User: A phenylalanine on one of the target's helices sits in the site, among other nonpolar side chains. The target is an M35 family metallo-endopeptidase from Stenotrophomonas, and the design is a 92-residue minibinder.

Target sequence: MTFNETARYRSWFGEHGDPNIANPINDRIRKTISGVATRFALLKPPSCDCPEEMVADTIAWISTAVPYVVNYCPGFFDLPVGPHVPSGSRAATIYHEVTHFADAHALATTDLDEQFPSPEDARYVARTARDLASEHAYGYEYFADNHGNEN

Starting binder: VLSYLKNAKERKKEFAEALKKNIKELEKEDPELAKEVKKLADKALKAKNRKEAAKIALKIMEKAENDIDAAARLIPSLFLAIYQLPENDEEF

In silico complex, binder last:
Amino acid sequence: MTFNETARYRSWFGEHGDPNIANPINDRIRKTISGVATRFALLKPPSCDCPEEMVADTIAWISTAVPYVVNYCPGFFDLPVGPHVPSGSRAATIYHEVTHFADAHALATTDLDEQFPSPEDARYVARTARDLASEHAYGYEYFADNHGNEN
Amino acid sequence: VLSYLKNAKERKKEFAEALKKNIKELEKEDPELAKEVKKLADKALKAKNRKEAAKIALKIMEKAENDIDAAARLIPSLFLAIYQLPENDEEF
Repeated sequence: MTFNETARYRSWFGEHGDPNIANPINDRIRKTISGVATRFALLKPPSCDCPEEMVADTIAWISTAVPYVVNYCPGFFDLPVGPHVPSGSRAATIYHEVTHFADAHALATTDLDEQFPSPEDARYVARTARDLASEHAYGYEYFADNHGNEN
Repeated sequence: VLSYLKNAKERKKEFAEALKKNIKELEKEDPELAKEVKKLADKALKAKNRKEAAKIALKIMEKAENDIDAAARLIPSLFLAIYQLPENDEEF
């Protein structure tokens, strides 16, 4: 199986060396991206459970205690379907949340304590802390929503 | 927004339109892959349930496996095109 590192891939996930040499971080990223169909097949019906304290700041969320359920907050329904450049999309948000679920092929992502949520922040993580980029749900979200390639 | 939340047919239509846009963008870069993906996407949109649609989504991702940019362009609309919003959207 070949893995094709593009300029866009490197923008969101960083430079990980010679693509012809086996690299566990590139393998993790590839498995996280390509494993979505398996996780998607395991998804349960989504929920509209949104705690009152989350309504203003949260679009969607998950809990590892209730696997494969994505919870929508009211702001999710104001998003465009996608792809979307400045404000996010429903599809990319769902993908973001699904990357948080571990499975046999890939470890769960994190939000890095919400310290780096913007596209510019995700690219900064990729440039300066590329090992963390492999765990960063926002990086996967923006890579999937095609942010930045249109600049 | 309110009519969108009340109408499952309108939600499905929007998902299908988003997927068509993403396939057209793929056509610009890989027209042979886009043709194959379009056939499978049409099947996924006609699937009886989420489980059958997910099987077709797996086939789409397998065909894009060696082109991570193509896979990434398909993922957002693919999720929405084969899964509908929950029946209880009106409870928000």

How should I read the trials?

Reply: Structures and binding effects alike are model predictions, so experiments might show something different. Each trial mutates the binder and is compared with the baseline, the best design up to that point.

User: What does L58K do in helix 3?

Reply: It is favored by the calculation and becomes the baseline. The starting design has no reliably predicted pose, while K58 just grazes the target's T38. Lysine may suit a partly exposed position better than leucine, but so light a contact does not explain the gain.

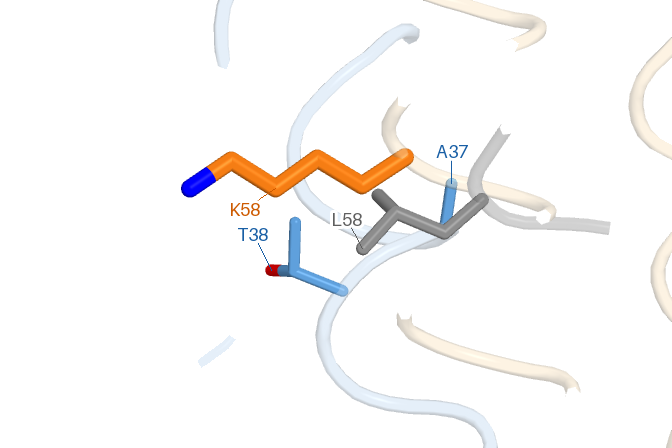
L58K near target A37 and T38, with the old side chain gray, the new one orange and target residues blue. The close-ups each come from a single predicted structure, whose polar contacts are dashed; the text counts only contacts that most of the models share.

User: And I68W, in helix 4?

Reply: Predicted affinity is far lower, so I68 stays. The isoleucine rests against target F3, Y9, R30 and I33, but with tryptophan the binder has no dependable pose. The large indole ring probably cannot fit among those residues.

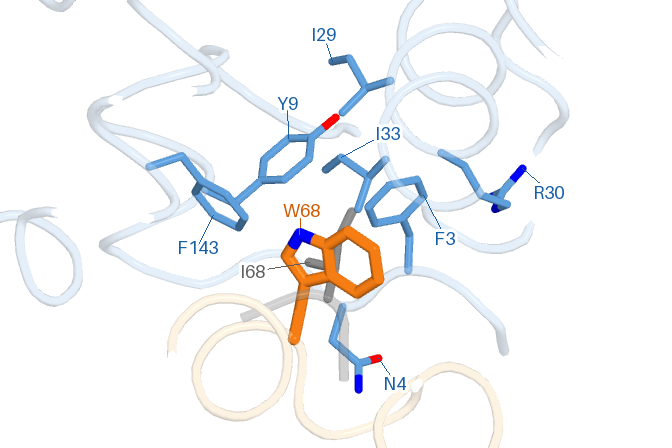
I68W with target F3, Y9, R30 and I33.

User: How does M61W fare in helix 3?

Reply: It is inferior by the score and is dropped. M61 only brushes target I33, S34 and A37, whereas W61 packs against I33 and S34. Closer contact is not enough, perhaps because a broad, rigid ring sits awkwardly against this target helix.

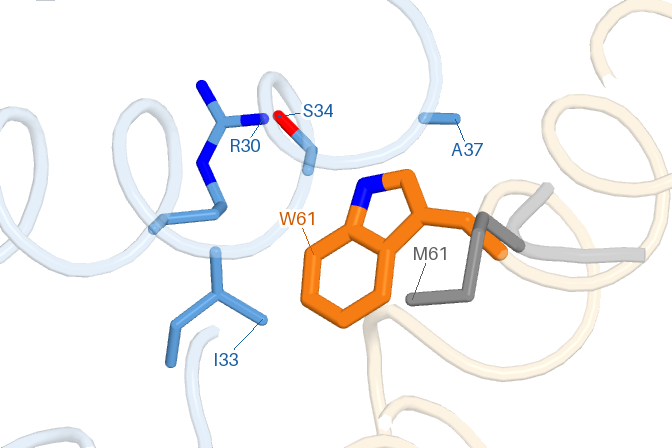
M61W beside target I33, S34 and A37.

User: What about F15Y in helix 1 with F79L in helix 4?

Reply: This design is expected to be a much stronger binder, and both mutations enter the baseline. Y15 keeps the phenylalanine's contact with target V81 and adds packing and a hydrogen bond to R90. F79 lies against target V36, A37 and F40, while L79 reaches F40, I94, Y95 and V98, a nonpolar cluster that plausibly suits a branched aliphatic side chain. Binder P76 also gains packing on target Y95. The trial cannot divide the credit between the mutations.

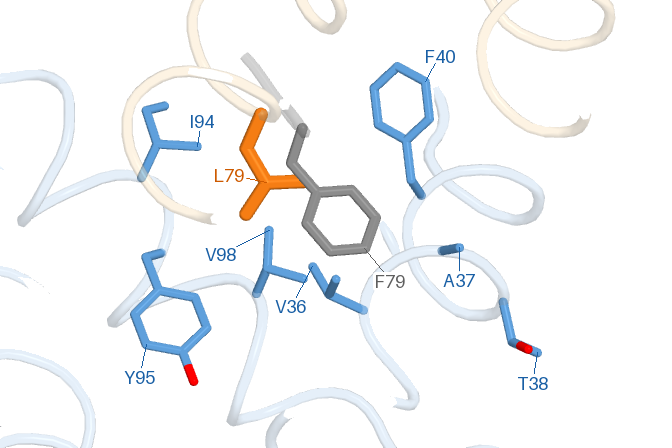
F79L among target V36, A37, F40, I94, Y95 and V98.

User: What happens with R50F in helix 3 and A72Y in helix 4?

Reply: The calculation strongly disfavors the pair, and neither is kept. R50 skims target F40, L43, K44 and P45, and F50 packs on the last three. At binder position 72, tyrosine retains alanine's contacts with target F143 and A144 but loses I33. Binder A54 also leaves target F40, and binder Y4 leaves target Y72 and F77. The added bulk may shift the binder, though either mutation could be responsible.

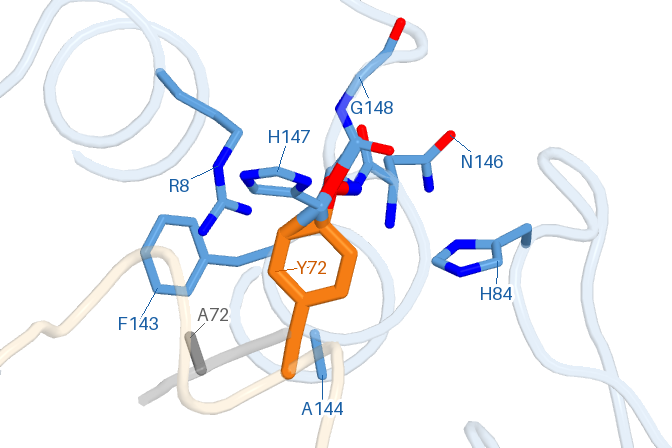
A72Y near target F143 and A144.

User: And A54E in helix 3, together with E91D in a loop?

Reply: Predicted affinity is lower, leaving the baseline unchanged. Like alanine, E54 packs on target F40 and A41, and neither acid at binder position 91 makes a lasting contact. A carboxylate against nonpolar residues could be costly because it gives up surrounding water, but that effect is not isolated here.

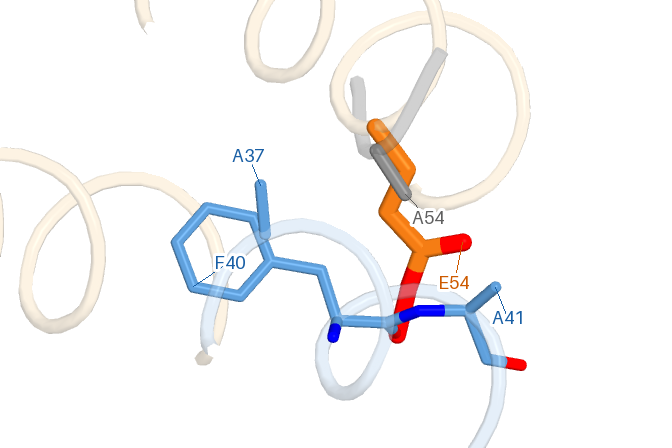
A54E against target F40 and A41.

User: How do A18E, M61I and I68S do together?

Reply: They are superior by the score, and all three are carried forward. In helix 1, A18 barely reaches target V81, G82 and P83, while E18 packs on V81. I61 turns methionine's glancing contacts into packing on target S34, A37 and F40. S68 gives up isoleucine's contacts with target R30 and I33, but packs on F3 and Y9 and hydrogen-bonds to the backbone of N4.

Nearby, binder N66 gains a backbone-to-backbone hydrogen bond with target N4, so the small serine may let the chains approach more closely. Binder N22 also switches its hydrogen bond from target H84 to the G82 backbone. No single mutation can be given the credit.

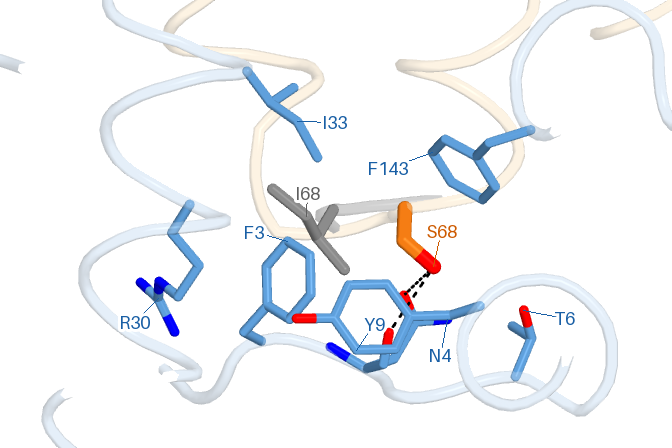
I68S with target F3, N4, Y9, R30 and I33.

User: What does R50W do alone?

Reply: It is expected to make a weaker binder, so arginine remains. In this baseline, R50 hydrogen-bonds to the backbone of target L43. W50 packs on F40 and L43 instead, and the salt bridge from binder E87 to target K44 disappears. The new packing apparently fails to repay those polar losses.

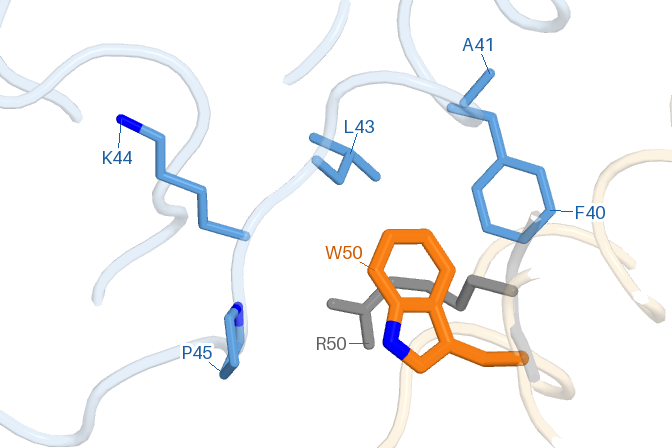
R50W near target F40, L43 and K44.

User: What about Y15F with L80F in helix 4?

Reply: The pair is far inferior by the score and is discarded. Y15 touches target V81 and hydrogen-bonds to R90, whereas F15 holds no steady contact. F80 keeps leucine's packing on target R90, A91 and I94 and adds V81, but binder N22 loses its bond to target G82 and binder L78 leaves target F40. The missing hydroxyl, crowding at position 80, or both could account for this.

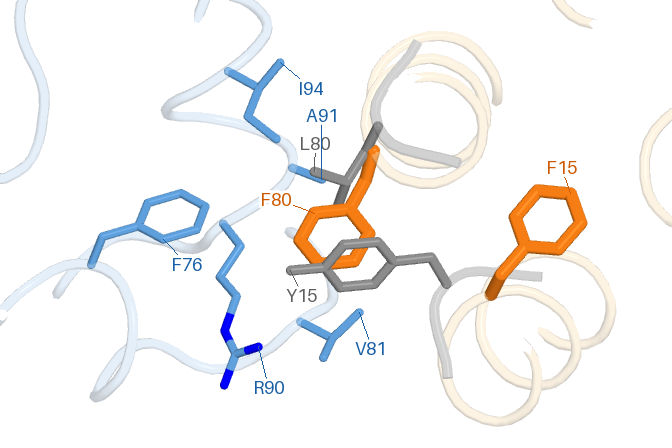
L80F and Y15F around target V81, R90, A91 and I94.

User: And E18S with L80E?

Reply: Predicted affinity is much lower, and the baseline stands. S18 trades glutamate's packing on target V81 for a hydrogen bond to the G82 backbone, a bond that binder N22 loses. E80 still touches target A91 and I94, but it and binder Y15 both lose R90. Placing an acid against nonpolar residues is a plausible cause, although E18S may contribute.

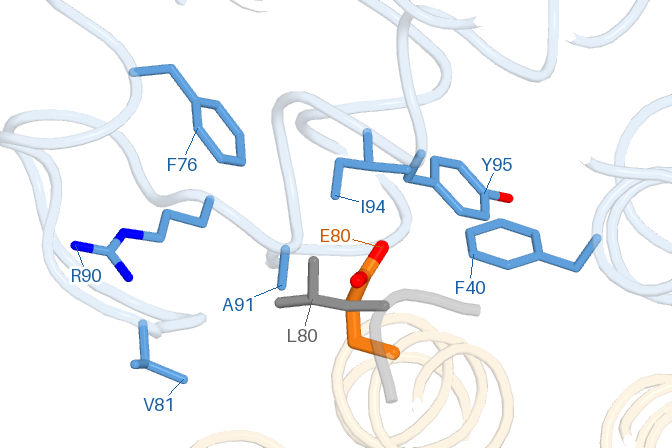
L80E near target R90, A91 and I94.

User: How does A54K fare with L80K?

Reply: The combination is heavily disfavored by the calculation and is not retained. In the baseline, A54 meets target F40 and A41, and L80 meets R90, A91 and I94. With the lysines, no pose is predicted with confidence. Both put charge against largely nonpolar surfaces, and K80 might also repel target R90, but their effects cannot be separated.

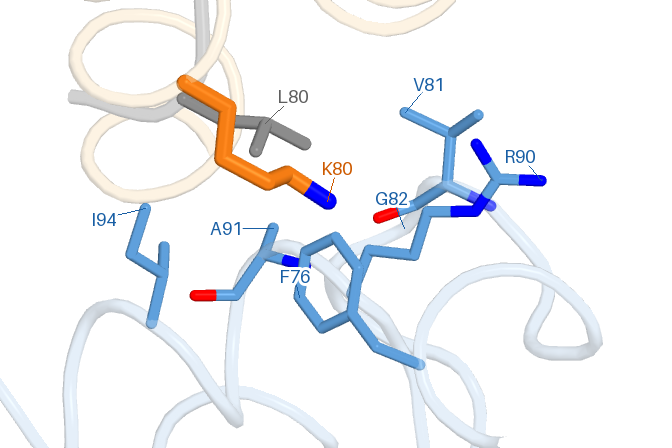
L80K, with the variant laid onto the earlier design's pose, near target R90, A91 and I94.

User: What does Y83G do in helix 4?

Reply: The result is expected to be a weaker binder, so Y83 stays. Tyrosine packs on target L43, P46, V70 and I94 and hydrogen-bonds to the backbones of K44 and V70. Glycine maintains none of this. Binder Y4 picks up target P46 and Y72, apparently without making up the difference.

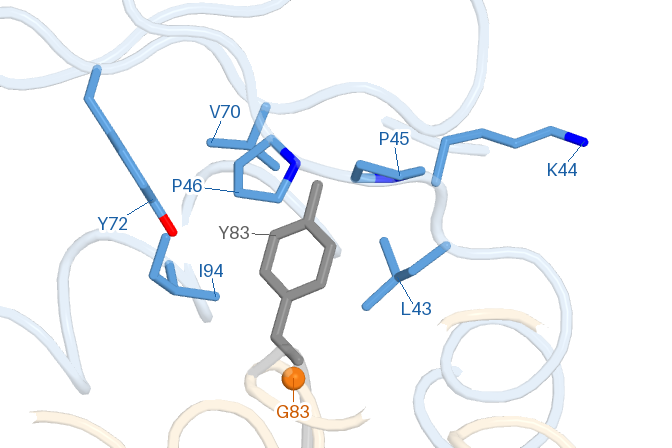
Y83G among target L43, K44, P46, V70 and I94.

User: What about S3F, in a loop, with I82Y in helix 4?

Reply: The calculation disfavors them, and both are dropped. Binder position 3 has no stable contact either way. I82 packs on target F40, but Y82 finds no steady partner. Binder I61 also loses F40, and binder E87 loses its salt bridge to target K44. Poorer coverage of F40 may be the cause, though S3F cannot be excluded.

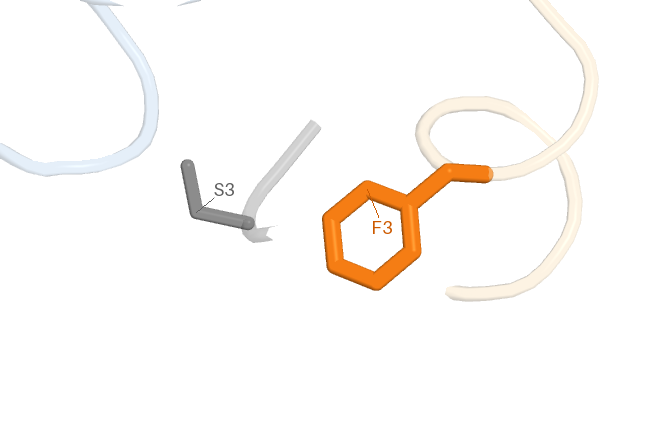
S3F, with the old binder laid onto the new pose and no target residue close enough to draw.

User: How does Y83K compare with the baseline?

Reply: Its predicted affinity is far lower, and it is set aside. K83 packs on target F40 and L43, but loses tyrosine's backbone hydrogen bonds and its packing on P46, V70 and I94. Binder K58 and P76 also slip off target A37 and A144, respectively. Since this fares worse than glycine, a charge in this mostly nonpolar pocket probably adds to the cost of losing the ring.

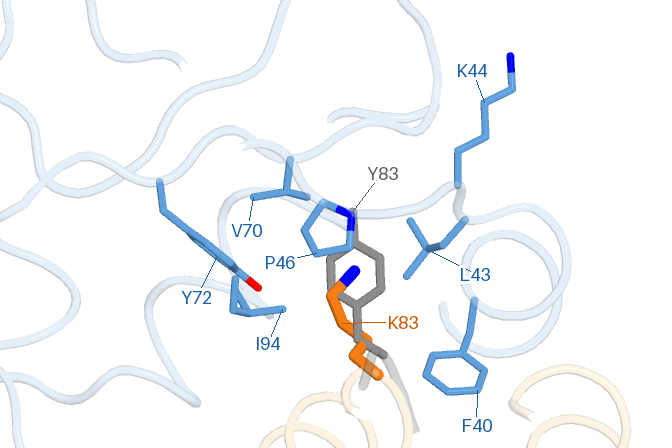
Y83K with target F40, L43, K44, P46, V70 and I94.

User: And Y83N?

Reply: It is inferior by the score, so the baseline keeps tyrosine. N83 only grazes target L43, P46, Y72 and I94, without the bonds to K44 and V70. Asparagine can form hydrogen bonds, but seems too short to fill the pocket and reach those backbones.

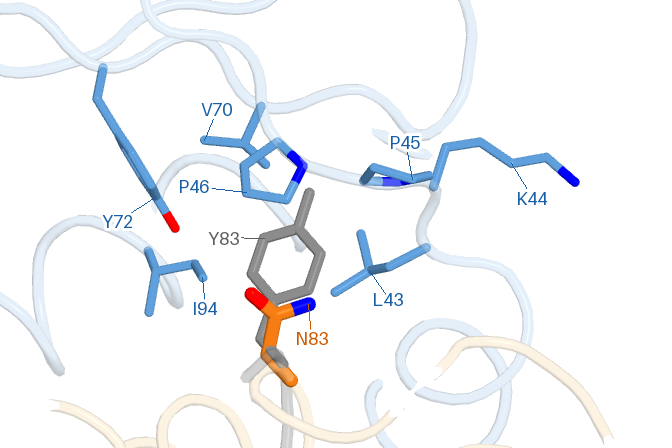
Y83N near target L43, P46, Y72 and I94.

User: Which design is best overall?

Reply: The one carrying F15Y, A18E, L58K, M61I, I68S and F79L. It is expected to be a much stronger binder than the start, and its interface is predicted with confidence.

Final binder: VLSYLKNAKERKKEYAEELKKNIKELEKEDPELAKEVKKLADKALKAKNRKEAAKIAKKIIEKAENDSDAAARLIPSLLLAIYQLPENDEEF

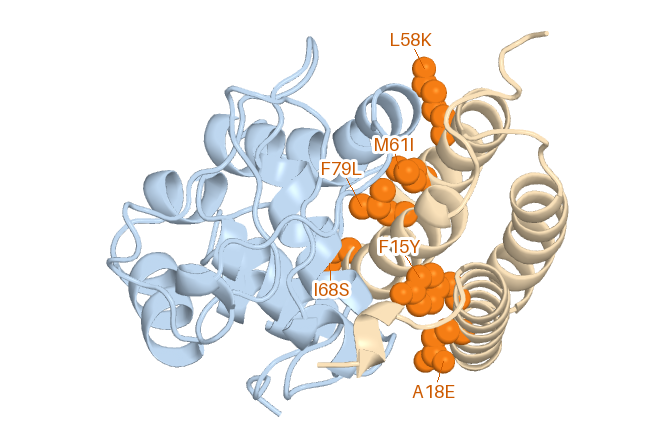
The whole final complex, with the target pale blue, the binder pale orange and side chains that differ from the start as orange spheres.

User: What does this target want from a binder?

Reply: The predictions favor nonpolar coverage of target F40 and I94, bordered by hydrogen bonds. Binder helix 4 supplies most of it through aliphatic I75, L78, L79, L80 and I82, while A54 and I61 in helix 3 also meet F40. Y83 has the most direct support, combining a ring for packing with bonds to the target backbone, and every replacement tried lowers predicted affinity.

Around that core, the predictions favor R50 bonding to target L43, Y15 bonding to R90 and a small polar S68 beside N4, with K58 and E18 packing on target A37 and V81. They disfavor tryptophan at binder positions 50, 61 and 68, and lysine at 83. From combined mutations, and so less certainly, they also argue against charge at 54 or 80 and aromatic rings at 72, 80 or 82.